The target is a DUF3850 domain-containing protein from Alteromonadaceae, possibly just one domain of it. Its binding site spans helix, strand and loop residues, mixing hydrophobic side chains with charged ones. The binder is a nanobody.

Target sequence: MQSGITRFTQVGDWIFEVKMVRALRVEKYGQPYDAVSTLTANGDNLYIDTQLTRQHNELSREDCMAFYEFARQLEMKQIQYDKLRNGERQSRIVEIVENQRPRAQVHLARVK

Starting nanobody: QVQLQESGGGLVQAGGSLRLSCAASERISDLFAVGWYRQAPGKEREFVATITGFGSTSYADSVKGRFTISRDNAKNTVYLQMNSLKPEDTAVYYCAALSYEDDEFTYYWGQGTQVTVSS

In silico complex, binder last:
Amino acid sequence: MQSGITRFTQVGDWIFEVKMVRALRVEKYGQPYDAVSTLTANGDNLYIDTQLTRQHNELSREDCMAFYEFARQLEMKQIQYDKLRNGERQSRIVEIVENQRPRAQVHLARVK
Amino acid sequence: QVQLQESGGGLVQAGGSLRLSCAASERISDLFAVGWYRQAPGKEREFVATITGFGSTSYADSVKGRFTISRDNAKNTVYLQMNSLKPEDTAVYYCAALSYEDDEFTYYWGQGTQVTVSS
Repeated sequence: MQSGITRFTQVGDWIFEVKMVRALRVEKYGQPYDAVSTLTANGDNLYIDTQLTRQHNELSREDCMAFYEFARQLEMKQIQYDKLRNGERQSRIVEIVENQRPRAQVHLARVK
Repeated sequence: QVQLQESGGGLVQAGGSLRLSCAASERISDLFAVGWYRQAPGKEREFVATITGFGSTSYADSVKGRFTISRDNAKNTVYLQMNSLKPEDTAVYYCAALSYEDDEFTYYWGQGTQVTVSS
């Protein structure tokens, strides 16, 4: 697996920060994709900002695992995403185990 | 709910080897990650190694090159092969798994197994 996505690169007096990532579910780049998501890096938090699928359905478990793996490679400490529940948007947070102690509690306590 | 049972701990001389096992009650290929953590007396629990559902592995710097995490999906078991053990590796080793069910992420922990490395 090719590793290492550098979040910060210094060139001269400038620091370049990777702030946004566009994720595409597609067989090969350049072909029509059937899902797209925008990920925003805020410190050590990777926020899944926008999710669009052709069928207006939720991302699968395997899709979610891919986002987890990507966040892990980016050395993020957590992933944040929004979930609709009874018509209300609720925030969810998943911790990246290798960068902090996993919580014994099974609920994401910061849901708002 | 995922139940995790560690085994394989014990007393070993420095330079020796141990293999820890973590048996899971659910298919490990369905878990986002299974990993090992350790806690020495008077210290915070620290990350040791993890293996993801895609088979990708990660290690703490202190164990790279000495420890190897692997999995056996048929036996629903994750292994930690610990070689070239040092007294500093003495700790209770915990298995932990990240599950995703009913749109919720949940961490599950084993009860721990003691590893003691004598000099």

Numbering is sequential along each chain and follows no antibody scheme. All structures and changes in binding are computed, not measured in the lab.

At the start, the binder's CDR1 and CDR2 loops lie against the target's helical stretch from R61 to R72, while CDR3 reaches across to target strand residues such as Y81, K83 and V94. Each round makes its swaps on the running best, initially this starting design.

## Round 1: T57->I

Problem: Would T57->I in CDR2 disrupt binding to the target?

Solution: No, predicted binding looks undisturbed. The threonine only grazes target R72, and isoleucine finds no lasting contact, so there is probably little here to lose. Binder S58 gains a hydrogen bond to target R72 without evident benefit. The swap is not kept.

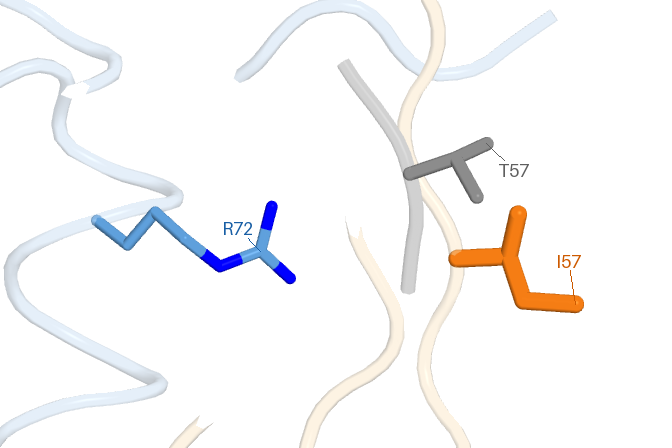
T57->I beside target R72, with the old side chain gray, the new one orange and the target's residues blue. Here and below, any dashes link polar atoms that lie close in one sampled model; a bond that most other predictions lack is treated as absent in the text.

## Round 2: F54->Y

Problem: Would F54->Y in CDR2 hurt how this binder sticks to the target?

Solution: No, it is predicted to have no real effect. Either ring rests against target M65, A66 and E69, although tyrosine gives up the contact with E62. Elsewhere, binder S58 and the backbone of binder D102 gain hydrogen bonds, while binder D103 loses its salt bridge to target K83. The added hydroxyl seems merely tolerated, and phenylalanine stays.

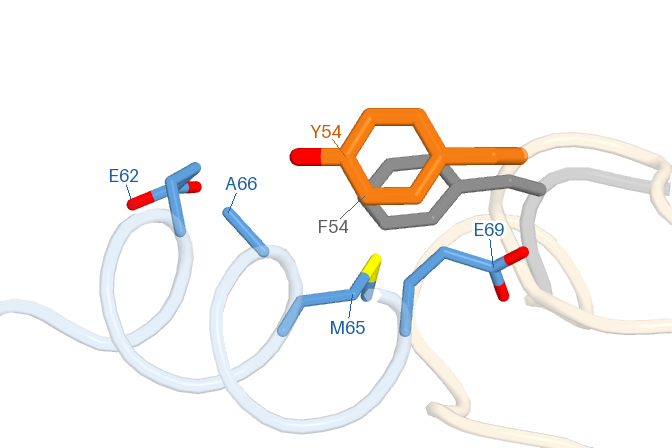
F54->Y with target E62, M65, A66 and E69.

## Round 3: D30->W and T52->W

Problem: How does the variant with D30->W in CDR1 and T52->W in CDR2 fare against the running best?

Solution: It is predicted to fare far worse and is dropped. Originally, the backbone of binder D30 hydrogen-bonds to target R61, while binder T52 sits against target E69 and R72, hydrogen-bonding to the glutamate. The variant cannot be placed reliably. Tryptophan may be too bulky for the threonine's spot, but either swap could be responsible.

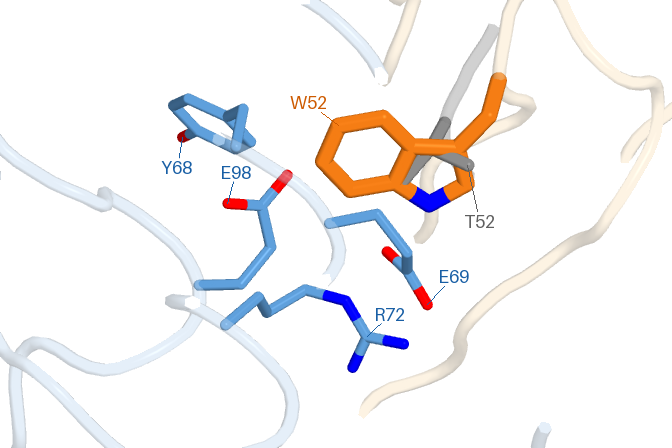
T52->W with target Y68, E69, R72 and E98.

## Round 4: T52->Y and Y107->L

Problem: Is this binder improved by T52->Y in CDR2 with Y107->L in CDR3?

Solution: It appears not; predicted binding worsens sharply. Binder Y107 lies against target E95 and V97 and hydrogen-bonds to the E95 backbone, which a leucine side chain cannot do. Binder position 52 again trades a small polar group for a ring. Both are plausible costs, though the new contacts are uncertain. Neither swap is kept.

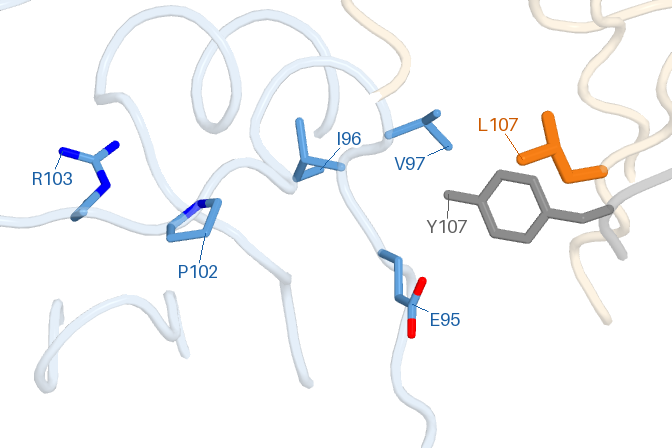
Y107->L with target E95, I96, V97, P102 and R103.

## Round 5: S29->F and S58->E

Problem: Where does the variant with S29->F in CDR1 and S58->E in CDR2 land relative to the running best?

Solution: Below it in predicted binding, so both serines stay. Binder S29 just brushes target M65, as binder S58 does target R72. Phenylalanine near methionine and glutamate near arginine sound complementary, but no dependable bound arrangement emerges. The faint original contacts do not explain the loss.

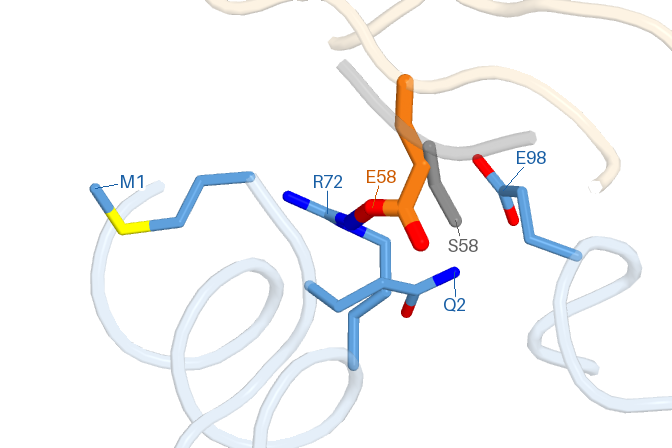
S58->E with target M1, Q2, R72 and E98.

## Round 6: Y100->W

Problem: Would Y100->W in CDR3 disrupt binding to the target?

Solution: No, it enhances predicted binding and joins the running best. Tyrosine leans only on target R61. Tryptophan also reaches target C64 and Y81, and its backbone hydrogen-bonds to R61. The larger ring system probably helps by spanning helix and strand.

Other contacts shift too. Binder D102 gains a backbone hydrogen bond to target K83, and binder E104 takes over the K83 salt bridge from binder D103. Binder S58 gains a hydrogen bond to target R72, while binder D30 loses its bond to target R61.

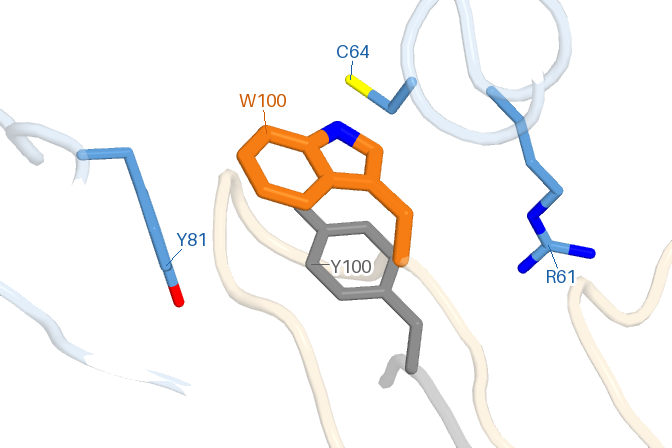
Y100->W with target R61, C64 and Y81.

## Round 7: D102->G and F105->D

Problem: Would D102->G and F105->D, both in CDR3, hurt how the binder sticks?

Solution: Yes, they are predicted to hurt badly and are discarded. Binder F105 nestles against target C64, Y81 and V94, a largely nonpolar patch where burying aspartate should be costly. Binder D102 bonds to target K83 through its backbone, which glycine retains, though glycine may loosen the loop. Without a trustworthy new structure, both explanations remain inferences.

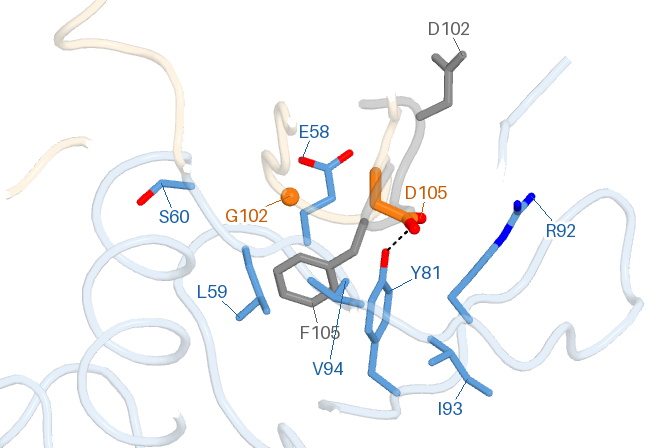
F105->D and D102->G with target E58, L59, S60, Y81, R92, I93 and V94.

## Round 8: G53->Y and D103->S

Problem: How does the variant with G53->Y in CDR2 and D103->S in CDR3 compare with the running best?

Solution: It is predicted to fare about equally. Tyrosine settles against target M65, which glycine hardly reaches, and serine touches target K83 as aspartate does. Binder D102 gains a salt bridge to that lysine. The swaps could each be neutral or could cancel out, and neither is carried forward.

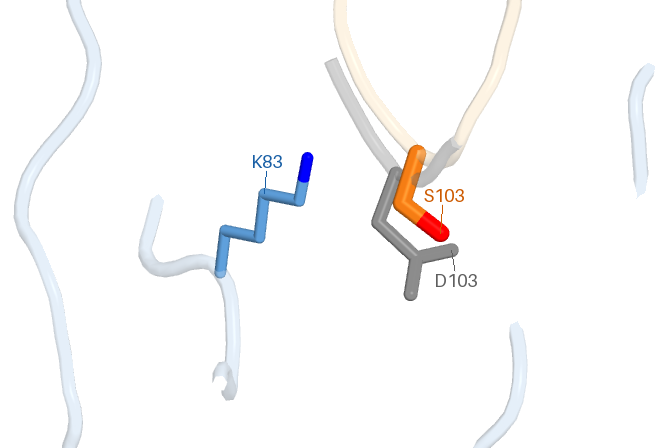
D103->S beside target K83.

## Round 9: A33->L and W100->I

Problem: Is the binder improved by A33->L in CDR1 with W100->I in CDR3?

Solution: It appears not; computed binding worsens, and the running best stands. Isoleucine probably cannot match the tryptophan's reach across target R61, C64 and Y81. Leucine might also crowd target Y68, which alanine only skims. The variant's placement is unresolved, and the two effects cannot be separated.

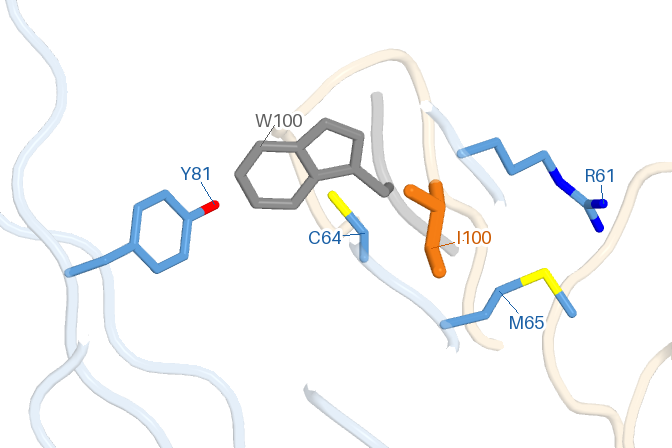
W100->I with target R61, C64, M65 and Y81.

## Round 10: S29->T and Y107->L

Problem: Where does the variant with S29->T in CDR1 and Y107->L in CDR3 land?

Solution: Far below the running best in the prediction, so it is set aside. Binder Y107 now contacts target V94 and V97 and still bonds to the target E95 backbone, whereas binder S29 scarcely meets target M65. The variant has no reliable bound structure. Y107->L also features in round 4's large loss, making it the likelier cause, though neither round isolates it.

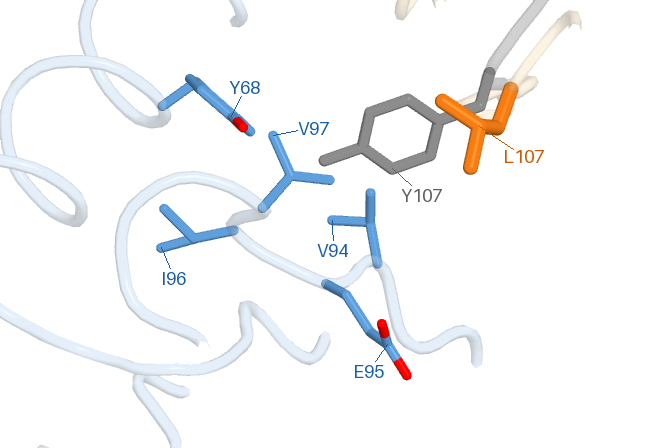
Y107->L with target Y68, V94, E95, I96 and V97.

## Round 11: T52->K and S99->Q

Problem: Would T52->K in CDR2 with S99->Q in CDR3 disrupt binding?

Solution: Yes, predicted binding is severely disrupted, and both swaps are dropped. Binder T52 lightly touches target E69 and R72, and binder S99 hydrogen-bonds to target R61. Lysine could pair with the glutamate but would also approach the positive R72, while glutamine may be too long to preserve serine's bond. The new geometry is too uncertain to tell.

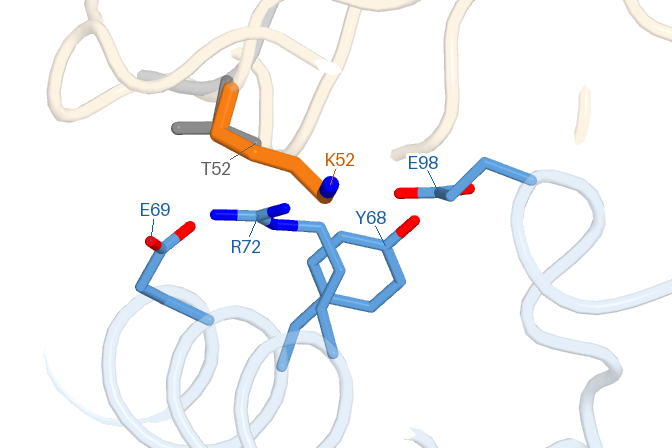
T52->K, overlaid on the earlier design's pose, with target Y68, E69, R72 and E98.

## Round 12: E26->D and F105->I

Problem: Would E26->D in CDR1 with F105->I in CDR3 hurt how the binder sticks?

Solution: Yes, a large loss is predicted, so neither is kept. Binder E26 is only at the fringe of target R61, whereas binder F105 covers target C64, Y81 and V94. No clear binding mode emerges. Taken with round 7, this suggests that the patch prefers a flat aromatic ring, although the shorter acid may contribute to the loss.

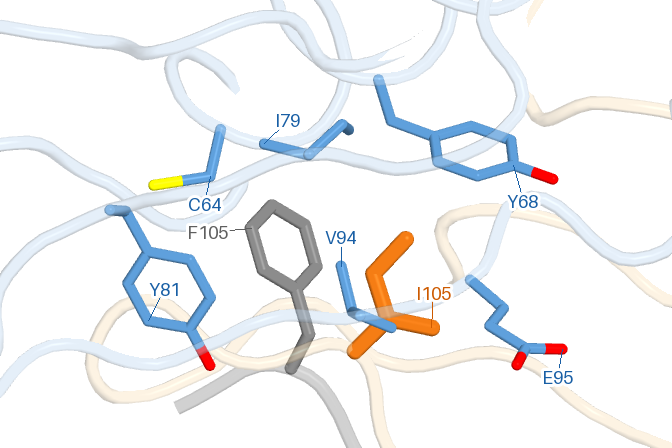
F105->I, overlaid on the earlier design's pose, with target C64, Y68, I79, Y81, V94 and E95.

## Round 13: G53->Y

Problem: How does G53->Y alone fare against the running best?

Solution: It is predicted to fare worse, and glycine stays. Tyrosine again turns a glancing contact with target M65 into a fuller one, so the contacts do not explain the decline. Round 8 starts from the same design and comes out level, which suggests that D103->S offsets a cost of the tyrosine there.

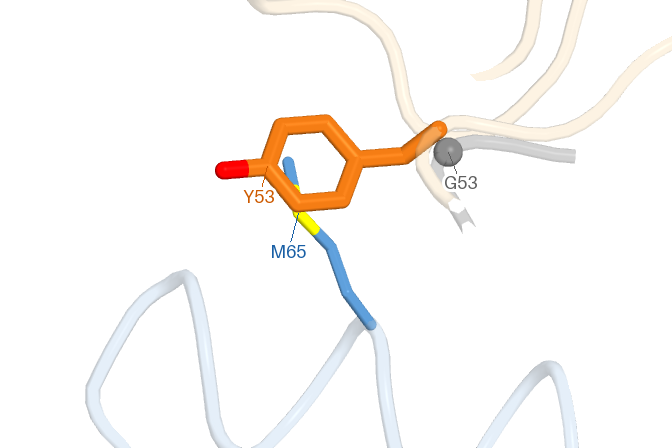
G53->Y beside target M65.

## Round 14: A33->V and S99->T

Problem: Is the binder improved by A33->V in CDR1 with S99->T in CDR3?

Solution: It appears so; predicted binding improves, and both swaps enter the running best. Valine rests against target Y68, which alanine hardly reaches, and threonine preserves serine's hydrogen bond to target R61. Binder T50 and S58 now engage target E98, and binder L98 meets target V94. Modest added bulk may tighten the fit, though neither swap can be credited alone.

Binder Y107 loses its hold on target E95 and V97, so those contacts are evidently dispensable in this design.

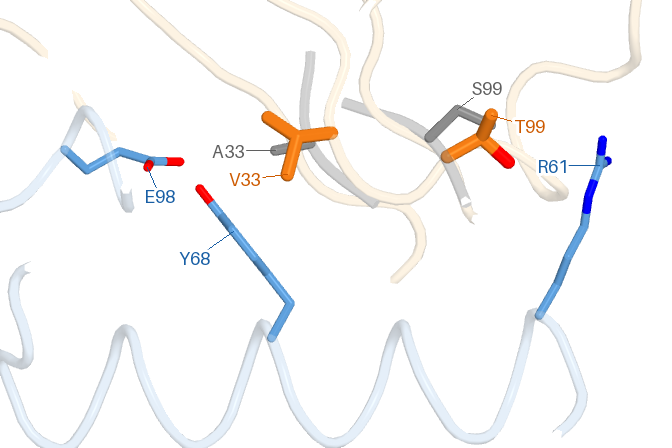
A33->V and S99->T with target R61, Y68 and E98.

## Round 15: L31->I and G53->A

Problem: Where does the variant with L31->I in CDR1 and G53->A in CDR2 land?

Solution: Above the running best in predicted binding, so both swaps carry forward. Isoleucine, like leucine, only grazes target M65, but alanine sets its methyl group against it. Binder T52 and S56 regain hydrogen bonds to target E69, and S56 to target R72, while binder F47 leaves target E98. Alanine may steady CDR2 without tyrosine's bulk, although isoleucine could also contribute.

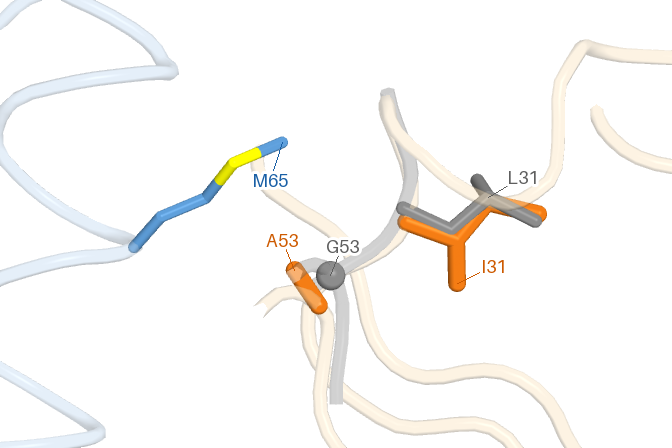
G53->A and L31->I beside target M65.

## Round 16: F32->I and F105->W

Problem: Would F32->I in CDR1 with F105->W in CDR3 disrupt binding?

Solution: Yes, modelled binding weakens, and both phenylalanines stay. Isoleucine keeps target C64 and M65 but exchanges R61 for Y68. Tryptophan retains target C64, I79, Y81 and V94 but loses Y68. Binder T99 also loses its hydrogen bond to target R61. A looser hold on that arginine may explain the result, as might a poorer fit of the larger ring.

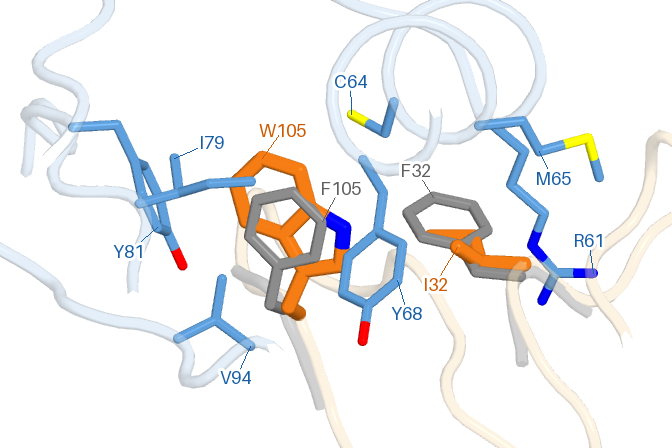
F105->W and F32->I with target R61, C64, M65, Y68, I79, Y81 and V94.

## Round 17: L98->W and E104->Y

Problem: Would L98->W and E104->Y, both in CDR3, hurt how the binder sticks?

Solution: Yes, they are predicted to hurt greatly and are not adopted. Binder E104 forms salt bridges with target K83 and R92, which neutral tyrosine cannot replace. Binder L98 fits against target Y68 and V94, where tryptophan may lack room. Either could account for the loss, and the variant's position on the target is unclear.

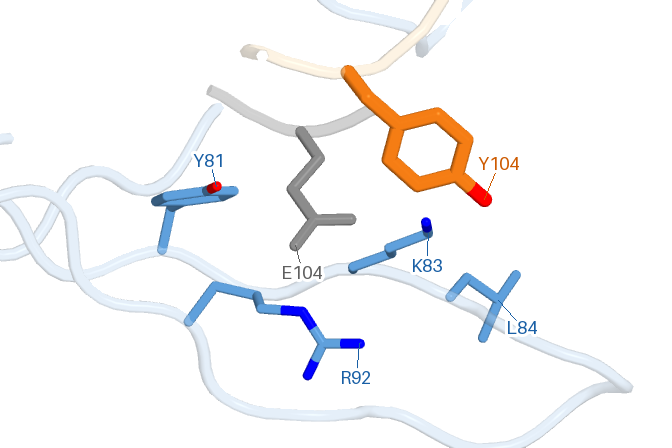
E104->Y, overlaid on the earlier design's pose, with target Y81, K83, L84 and R92.

## Round 18: I31->Y and W100->V

Problem: How does the variant with I31->Y in CDR1 and W100->V in CDR3 fare against the running best?

Solution: It is predicted to fare far worse and is discarded. Tyrosine reaches target R61 and E62, whereas isoleucine only brushes M65. Valine keeps the backbone hydrogen bond to target R61 and the contact with C64, but loses tryptophan's packing against R61 and Y81. Binder E26 loses its salt bridge to target R61, and binder F32 comes away from target R61 and C64. As in round 9, a smaller side chain seems a poor substitute for tryptophan, though the tyrosine may also displace its neighbors.

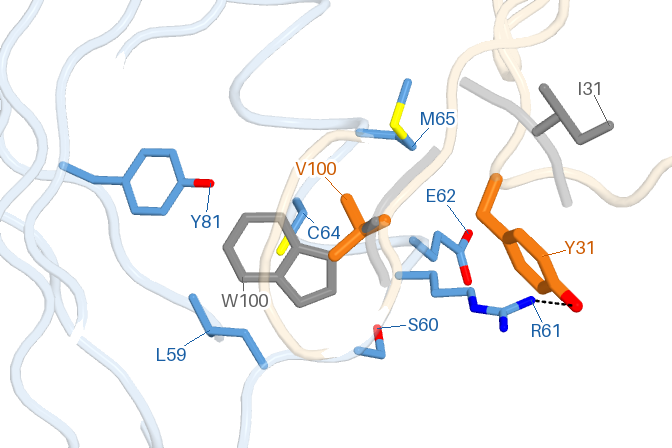
W100->V and I31->Y with target L59, S60, R61, E62, C64, M65 and Y81.

## The overall best

The best design comes from round 15 and carries L31->I, A33->V, G53->A, S99->T and Y100->W. Its predicted binding is far better than the starting design's, with moderate confidence in the modelled interface.

Final nanobody: QVQLQESGGGLVQAGGSLRLSCAASERISDIFVVGWYRQAPGKEREFVATITAFGSTSYADSVKGRFTISRDNAKNTVYLQMNSLKPEDTAVYYCAALTWEDDEFTYYWGQGTQVTVSS

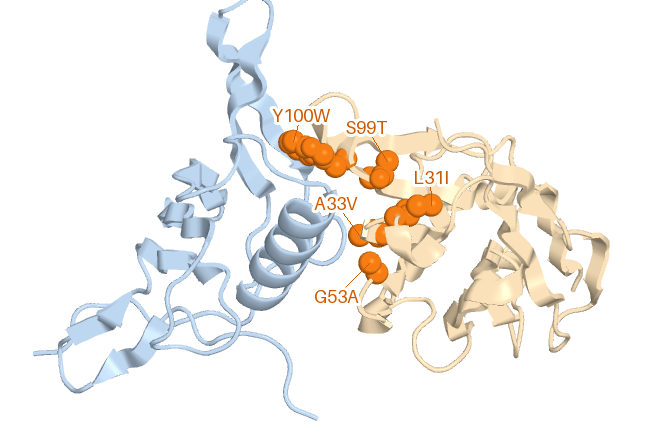
The final complex, with the target pale blue, the binder pale orange and side chains that differ from the start as orange spheres.

## What this target wants

The predictions favor aromatic CDR3 side chains over the target surface around C64 and Y81. Tryptophan at binder position 100 is the only gain traced to a single swap. Phenylalanine appears best at binder position 105, where it also reaches target Y68, I79 and V94. Binder F32, V33, A53, F54 and L98 extend this nonpolar contact.

Around that core, they favor matched polar partners: binder E104 for target K83 and R92, binder E26 and T99 for target R61, and small hydroxyl side chains at binder positions 50, 52 and 56 for target E98, E69 and R72.

They disfavor large side chains at binder position 52, tyrosine at 53, aliphatic replacements at 100 and every replacement tried at 105. Replacing binder E104 or Y107 also looks risky, although the final contacts do not explain the tyrosine's role. Most of these warnings rest on paired swaps and remain inferences. Apart from the tryptophan at 100, the predictions favor small steps, often a single added methyl group.